# An antibody Fv against bacterial thioredoxin

The binder covered a patch of thioredoxin formed by two short helices and their neighbouring loops, mixing acidic and polar side chains with a few aromatic ones.

Target sequence: MVITCPSCQAKNAVEAGKLDKEPVCGKCQAKLPMPDAPVELGDSDFDKIVKESKLPVLVDFWAPWCGPCRMMSPILENMAKKYAGKLLVAKLNTDDNPQTPASFGIRGIPTMILFRGGQEASRQVGAVPEAMLEKMVGVA

Starting Fv: VH: QVQLVQSGAEVKKPGASVKVSCKASGYSSSVNQINWVRQAPGQGLEWIGWIRLILLRIKYNEKFKGRVTMTRDTSISTAYMELSRLRSDDTAVYYCATTLYEKKRLFFYWGQGTLVTVSS VL: DIQMTQSPSSLSASVGDRVTITCKASQNILRRLAWFQQKPGKAPKALIYSADKLASGVPSRFSGSGSGTDFTLTISSLQPEDFATYYCQQLGFSPTTFGQGTKLEIK

Binder residues are labelled heavy or light and numbered sequentially along each chain; all others belong to the target. Every structure and every effect of a swap was computed, not measured.

## Heavy Phe108 to Tyr

Heavy Phe108, in CDR-H3, had no steady contact with the target. With Tyr there, binding was expected to decrease relative to the running best, at this point the starting design. The variant could not be placed reliably, and the contacts did not explain why.

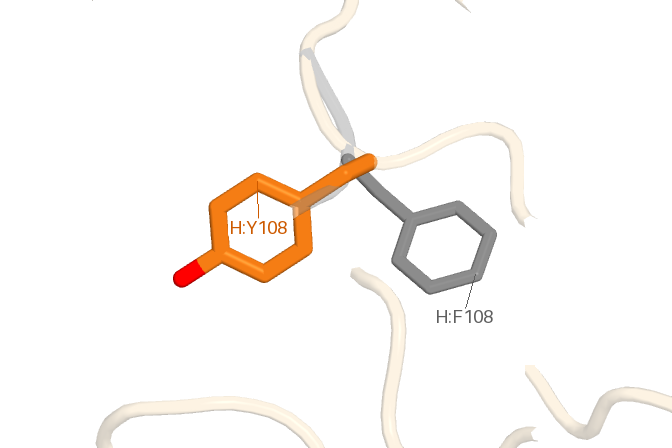
Heavy Phe108 to Tyr on the earlier pose, with the old side chain gray and the new orange; target residues, blue in close-ups, are too distant to appear. Each close-up shows one of several predicted models, with close polar atoms joined by dashes; the discussion ignores those that don't recur across predictions.

## Heavy Tyr101 to Arg

Heavy Tyr101, in CDR-H3, hydrogen-bonded to Asp96 and lay against Asp96 and Asn97. Arg presumably made the binder inferior to the running best, and its pose was uncertain. A positive charge looked suited to this acidic loop, but the long side chain may have fitted poorly.

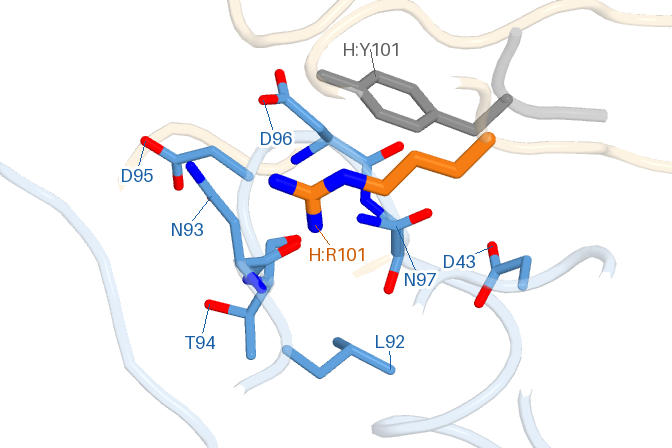
Heavy Tyr101 to Arg on the earlier pose, near Asp43, Asp96 and Asn97.

## Heavy Leu55 to Asn

Heavy Leu55, in CDR-H2, rested on Asp47, Lys51 and Gly118. Carrying Asn, the complex appeared less stable in the prediction than the running best. No dependable pose emerged; a polar amide probably replaced leucine's nonpolar packing badly.

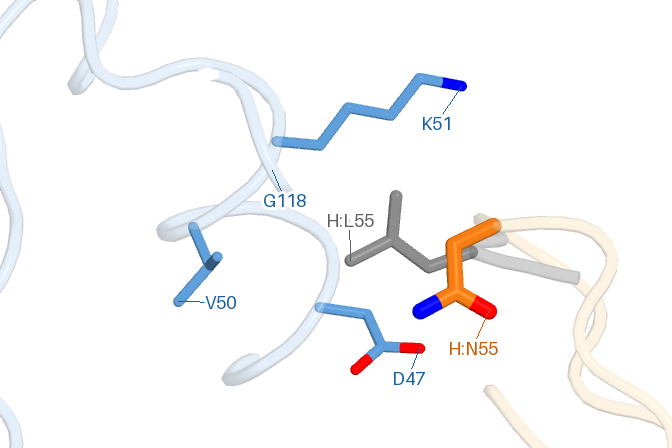
Heavy Leu55 to Asn on the earlier pose, with Asp47, Val50, Lys51 and Gly118.

## Heavy Ser30 to Thr, Gln33 to Ser and Arg52 to Leu

Heavy Ser30 grazed Ser44, heavy Gln33 leaned on Gln99, and heavy Arg52 formed a salt bridge with Asp47 and hydrogen-bonded to Ser103. With all three swapped, binding was expected to decrease. The pose was unresolved. Losing the salt bridge was a plausible cause, though it was not tested alone.

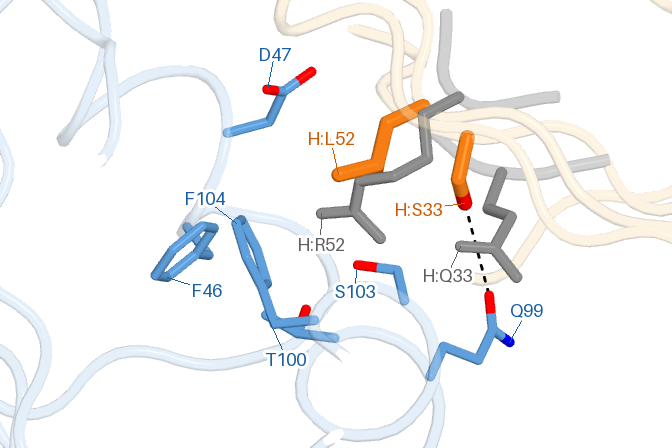
Heavy Arg52 to Leu and Gln33 to Ser, with Asp47, Gln99 and Ser103.

## Heavy Asn32 to Asp, light Arg31 to Gln and light Phe93 to Ile

Heavy Asn32 hydrogen-bonded to Asp47, while light Arg31 lay against Trp65 and light Phe93 against Arg107. These swaps presumably made an inferior binder, with no settled position on the target. Placing Asp beside Asp47 may have caused repulsion, and either light-chain swap could have weakened an arginine–aromatic pairing.

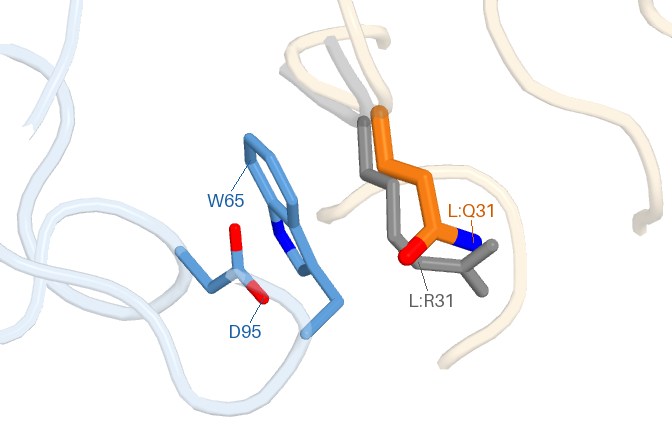
Light Arg31 to Gln on the earlier pose, with Trp65 and Asp95.

## Heavy Gln33 to Arg

Heavy Gln33, in CDR-H1, sat against Gln99. With Arg, the modelled complex appeared less stable than the running best. Its geometry was unreliable, but a longer, charged side chain may have been hard to accommodate against this uncharged stretch of helix.

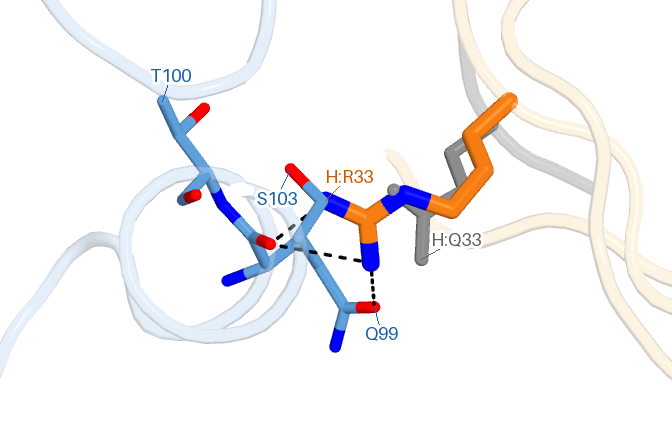
Heavy Gln33 to Arg, with Gln99, Thr100 and Ser103.

## Light Arg32 to Phe

Light Arg32, in CDR-L1, hydrogen-bonded to Thr94. With Phe, binding was expected to increase greatly, and this variant became the running best.

The ring packed against Thr94, in a largely nonpolar neighbourhood that probably suited it better than a charge. Across the interface, heavy Ser30 settled against Ser44, and heavy Asn32 traded its hydrogen bond to Asp47 for bonds to the backbone of Ser44 and Phe46, suggesting that the Fv had reseated.

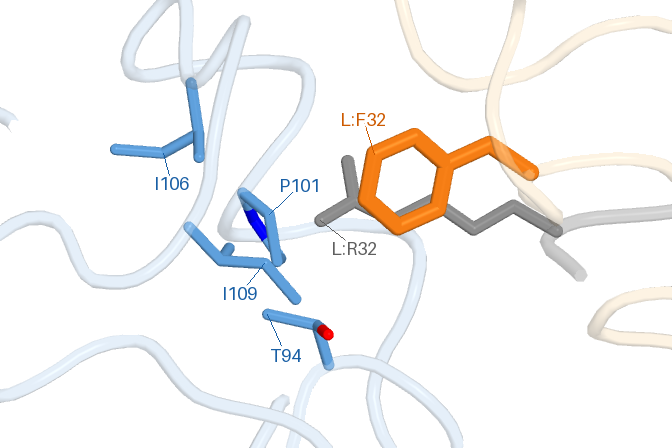
Light Arg32 to Phe, with Thr94, Pro101, Ile106 and Ile109.

## Heavy Ser29 to Pro

Heavy Ser29, in CDR-H1, only brushed Ser44. Pro presumably left the binder on par with the running best, and was not kept. It made no steady contact, and heavy Ser30 came away from Ser44, so this edge probably contributed little.

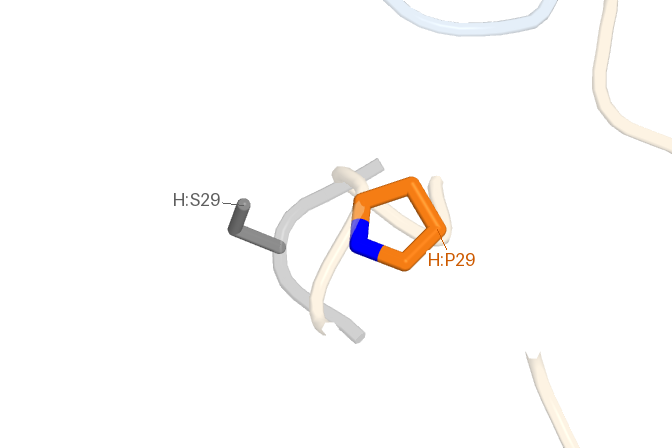
Heavy Ser29 to Pro, with the old binder laid onto the new pose and no target residue near enough to draw.

## Heavy Leu55 to Arg, heavy Tyr101 to Leu and light Phe32 to Ile

Heavy Leu55 lay against Asp47, Val50, Lys51 and Gly118, heavy Tyr101 against Asp96 and Asn97, and light Phe32 against Thr94. Carrying these swaps, the predicted complex appeared far less stable, and could not be positioned with confidence. Arg beside Lys51, a lost hydrogen bond to Asp96 and removal of the light-chain ring could each have contributed.

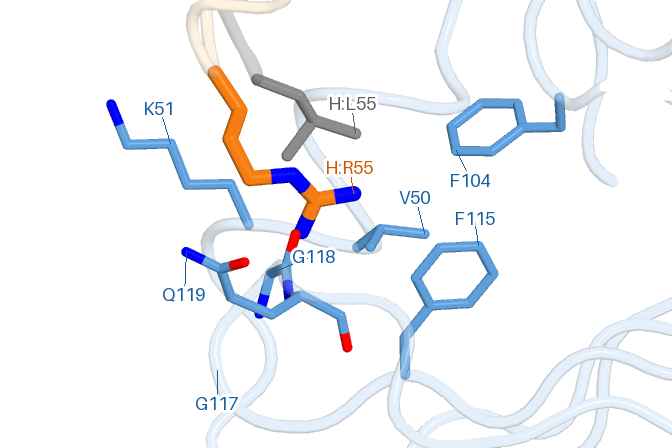
Heavy Leu55 to Arg on the earlier pose, near Val50, Lys51, Phe104 and Gly118.

## Light Leu91 to Val

Light Leu91, in CDR-L3, rested on Pro98. With Val, binding was expected to stay level, so Leu remained. Val just reached Ala102, while light Phe32 left Thr94 and heavy Ser30 left Ser44. Apparently none of the lost contacts was essential.

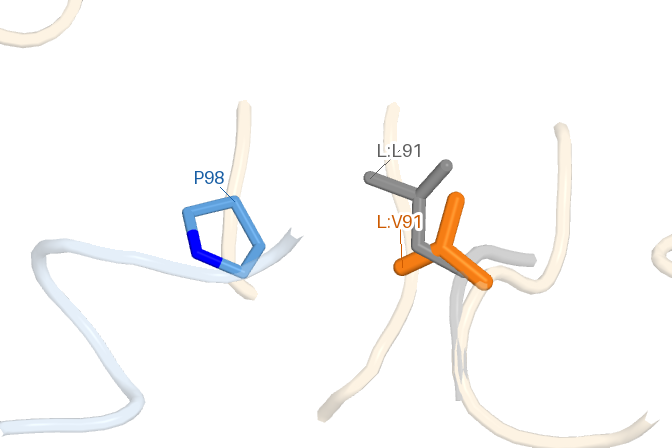
Light Leu91 to Val, beside Pro98.

## Heavy Thr98 to Ile, light Ser50 to Asp and light Gly92 to His

Heavy Thr98 skimmed Gln99, light Ser50 hydrogen-bonded to the backbone of Asp95, and light Gly92 lay just within reach of Ala102 and Ile106. Together the swaps presumably made a far inferior binder, without a trustworthy pose. Asp may have repelled Asp95, and His may have lacked room where glycine had fitted.

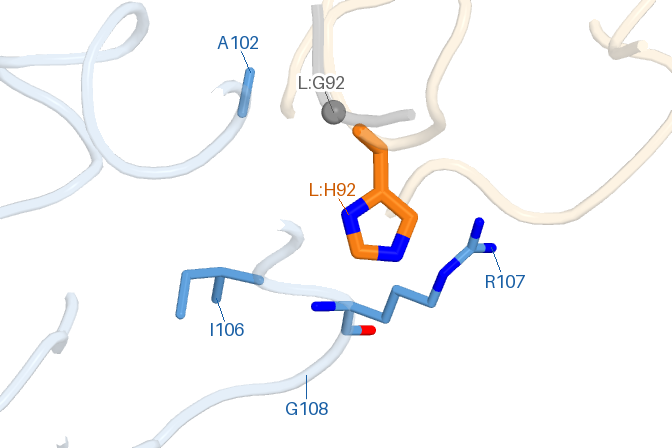
Light Gly92 to His on the earlier pose, with Ala102, Ile106, Arg107 and Gly108.

## Light Ser94 to Pro

Light Ser94, in CDR-L3, made marginal contact with Ala102. With Pro, the modelled complex appeared as stable as the running best, which was retained. Pro was equally marginal, so it probably neither added nor removed much.

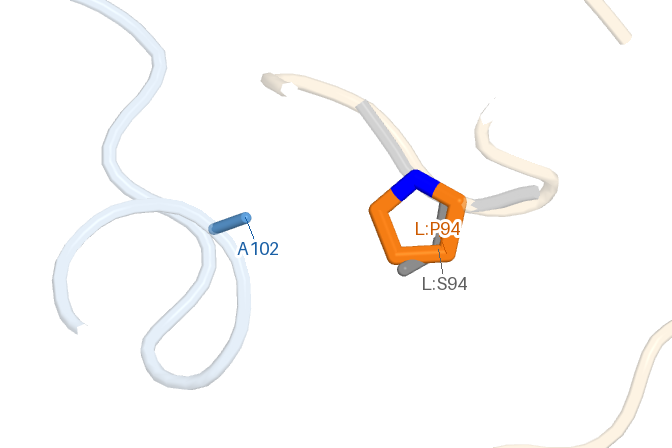
Light Ser94 to Pro, beside Ala102.

## Heavy Asn35 to Gln, Arg52 to Thr and Arg57 to Thr

Heavy Asn35 hydrogen-bonded to Gln99. Heavy Arg52 paired with Asp47 and hydrogen-bonded to Thr100 and Ser103, and both it and heavy Arg57 lay on Phe104. With these swaps, binding was expected to decrease sharply. No clear pose formed. Short, neutral threonines probably could not replace the arginines, although the swap at heavy 35 may also have mattered.

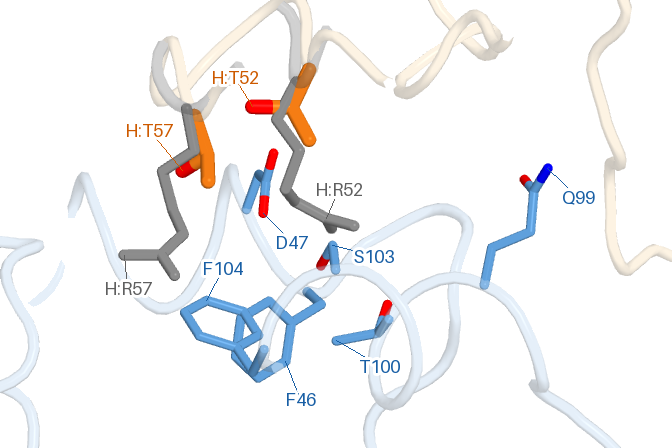
Heavy Arg52 to Thr and Arg57 to Thr, with Asp47, Thr100, Ser103 and Phe104.

## Light Ser94 to Gln

Light Ser94 still sat at the fringe of Ala102. Gln presumably made the binder superior, and became part of the running best alongside light Phe32.

Gln hydrogen-bonded to the backbone of Ala102, probably because it had the reach that Ser lacked and a donor that Pro lacked. Light Phe32 shifted from Thr94 to Arg107, heavy Leu55 gained Phe46, and heavy Ser30 and Leu100 came away from Ser44.

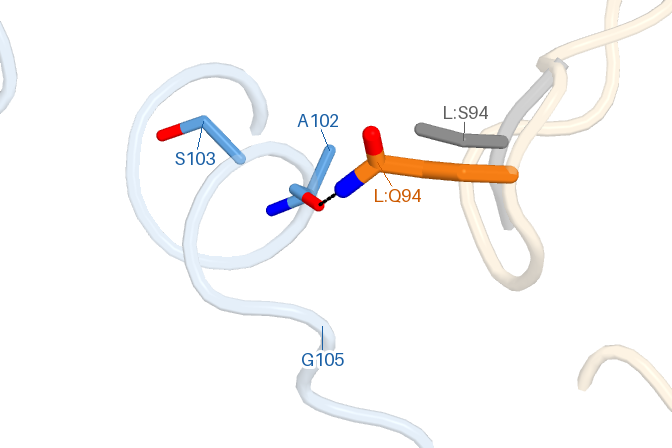
Light Ser94 to Gln, with Ala102, Ser103 and Gly105.

## Heavy Ile54 to Val, heavy Tyr101 to Trp and light Leu91 to Tyr

Heavy Ile54 touched Asp47, Lys48 and Lys51. Heavy Tyr101 lay on Asp96 and Asn97, its backbone bonded to Ser44, and light Leu91 now rested on Ala102. Carrying these swaps, the predicted complex appeared less stable than the running best.

Val lost Lys48 but bonded to Lys51 through its backbone, Trp kept the old contacts, and light Tyr91 lay on Pro98. Heavy Asn32 exchanged backbone partners Phe46 and Asp47 for Asp43, heavy Leu55 left Phe46, and heavy Thr99 gained a bond to Gln99. The grip on the Asp47 helix may have loosened, though no one swap could be blamed.

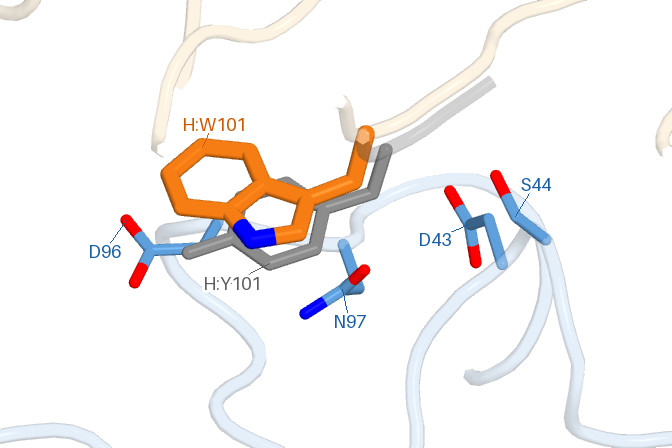
Heavy Tyr101 to Trp, with Asp43, Ser44, Asp96 and Asn97.

## Heavy Tyr101 to Ser, heavy Leu106 to Gln and light Leu33 to His

Heavy Tyr101 lay on Asp96 and Asn97, heavy Leu106 rested on Pro98, and light Leu33 had no steady target contact. With these swaps, binding was expected to increase, and all were carried forward.

Heavy Ser101 hydrogen-bonded to Asn97 and the backbone of Asp43 and Ser44. Heavy Gln106 kept Pro98 and added bonds to Asn97 and the backbone of Asp96. Heavy Thr99 lost a bond to Asp43 and packed against Gln99, while light His33 stayed off the target. Neutral polar groups probably suited these loops, but the swaps' separate contributions were unknown.

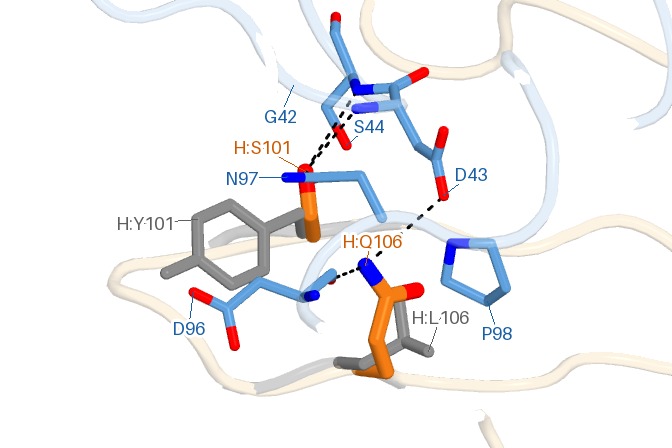
Heavy Tyr101 to Ser and Leu106 to Gln, with Asp43, Ser44, Asp96, Asn97 and Pro98.

## The resulting design

The best design carried heavy Ser101 and Gln106 with light Phe32, His33 and Gln94. It was predicted to bind far better than the start, through a confidently modelled interface.

Final Fv: VH: QVQLVQSGAEVKKPGASVKVSCKASGYSSSVNQINWVRQAPGQGLEWIGWIRLILLRIKYNEKFKGRVTMTRDTSISTAYMELSRLRSDDTAVYYCATTLSEKKRQFFYWGQGTLVTVSS VL: DIQMTQSPSSLSASVGDRVTITCKASQNILRFHAWFQQKPGKAPKALIYSADKLASGVPSRFSGSGSGTDFTLTISSLQPEDFATYYCQQLGFQPTTFGQGTKLEIK

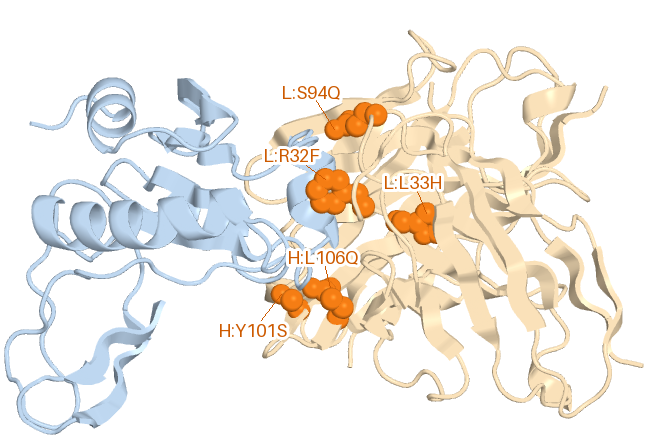
The final complex, with the target pale blue, the binder pale orange and changed side chains as orange spheres.

## What this target wants

The predictions favored an aromatic ring at light 32, near Thr94 and Arg107, and a long polar side chain at light 94 to reach the Ala102 backbone. Both were supported by single swaps, as was keeping Leu at heavy 55, against the Asp47 helix, and Gln at heavy 33, against Gln99.

Combined swaps suggested, less firmly, keeping heavy Arg52 paired with Asp47, heavy Arg57 on Phe104 and heavy Asn32 along the Ser44 to Asp47 backbone. They also favored neutral hydrogen-bonding side chains at heavy 101 and 106, facing the Asp43 and Asn97 loops. Heavy 29 and light 91 tolerated some change.

The predictions argued against Arg at heavy 33 or 101, Asn at heavy 55 and Tyr at heavy 108, and more tentatively against acids facing Asp47 or Asp95 and bulk at light 92.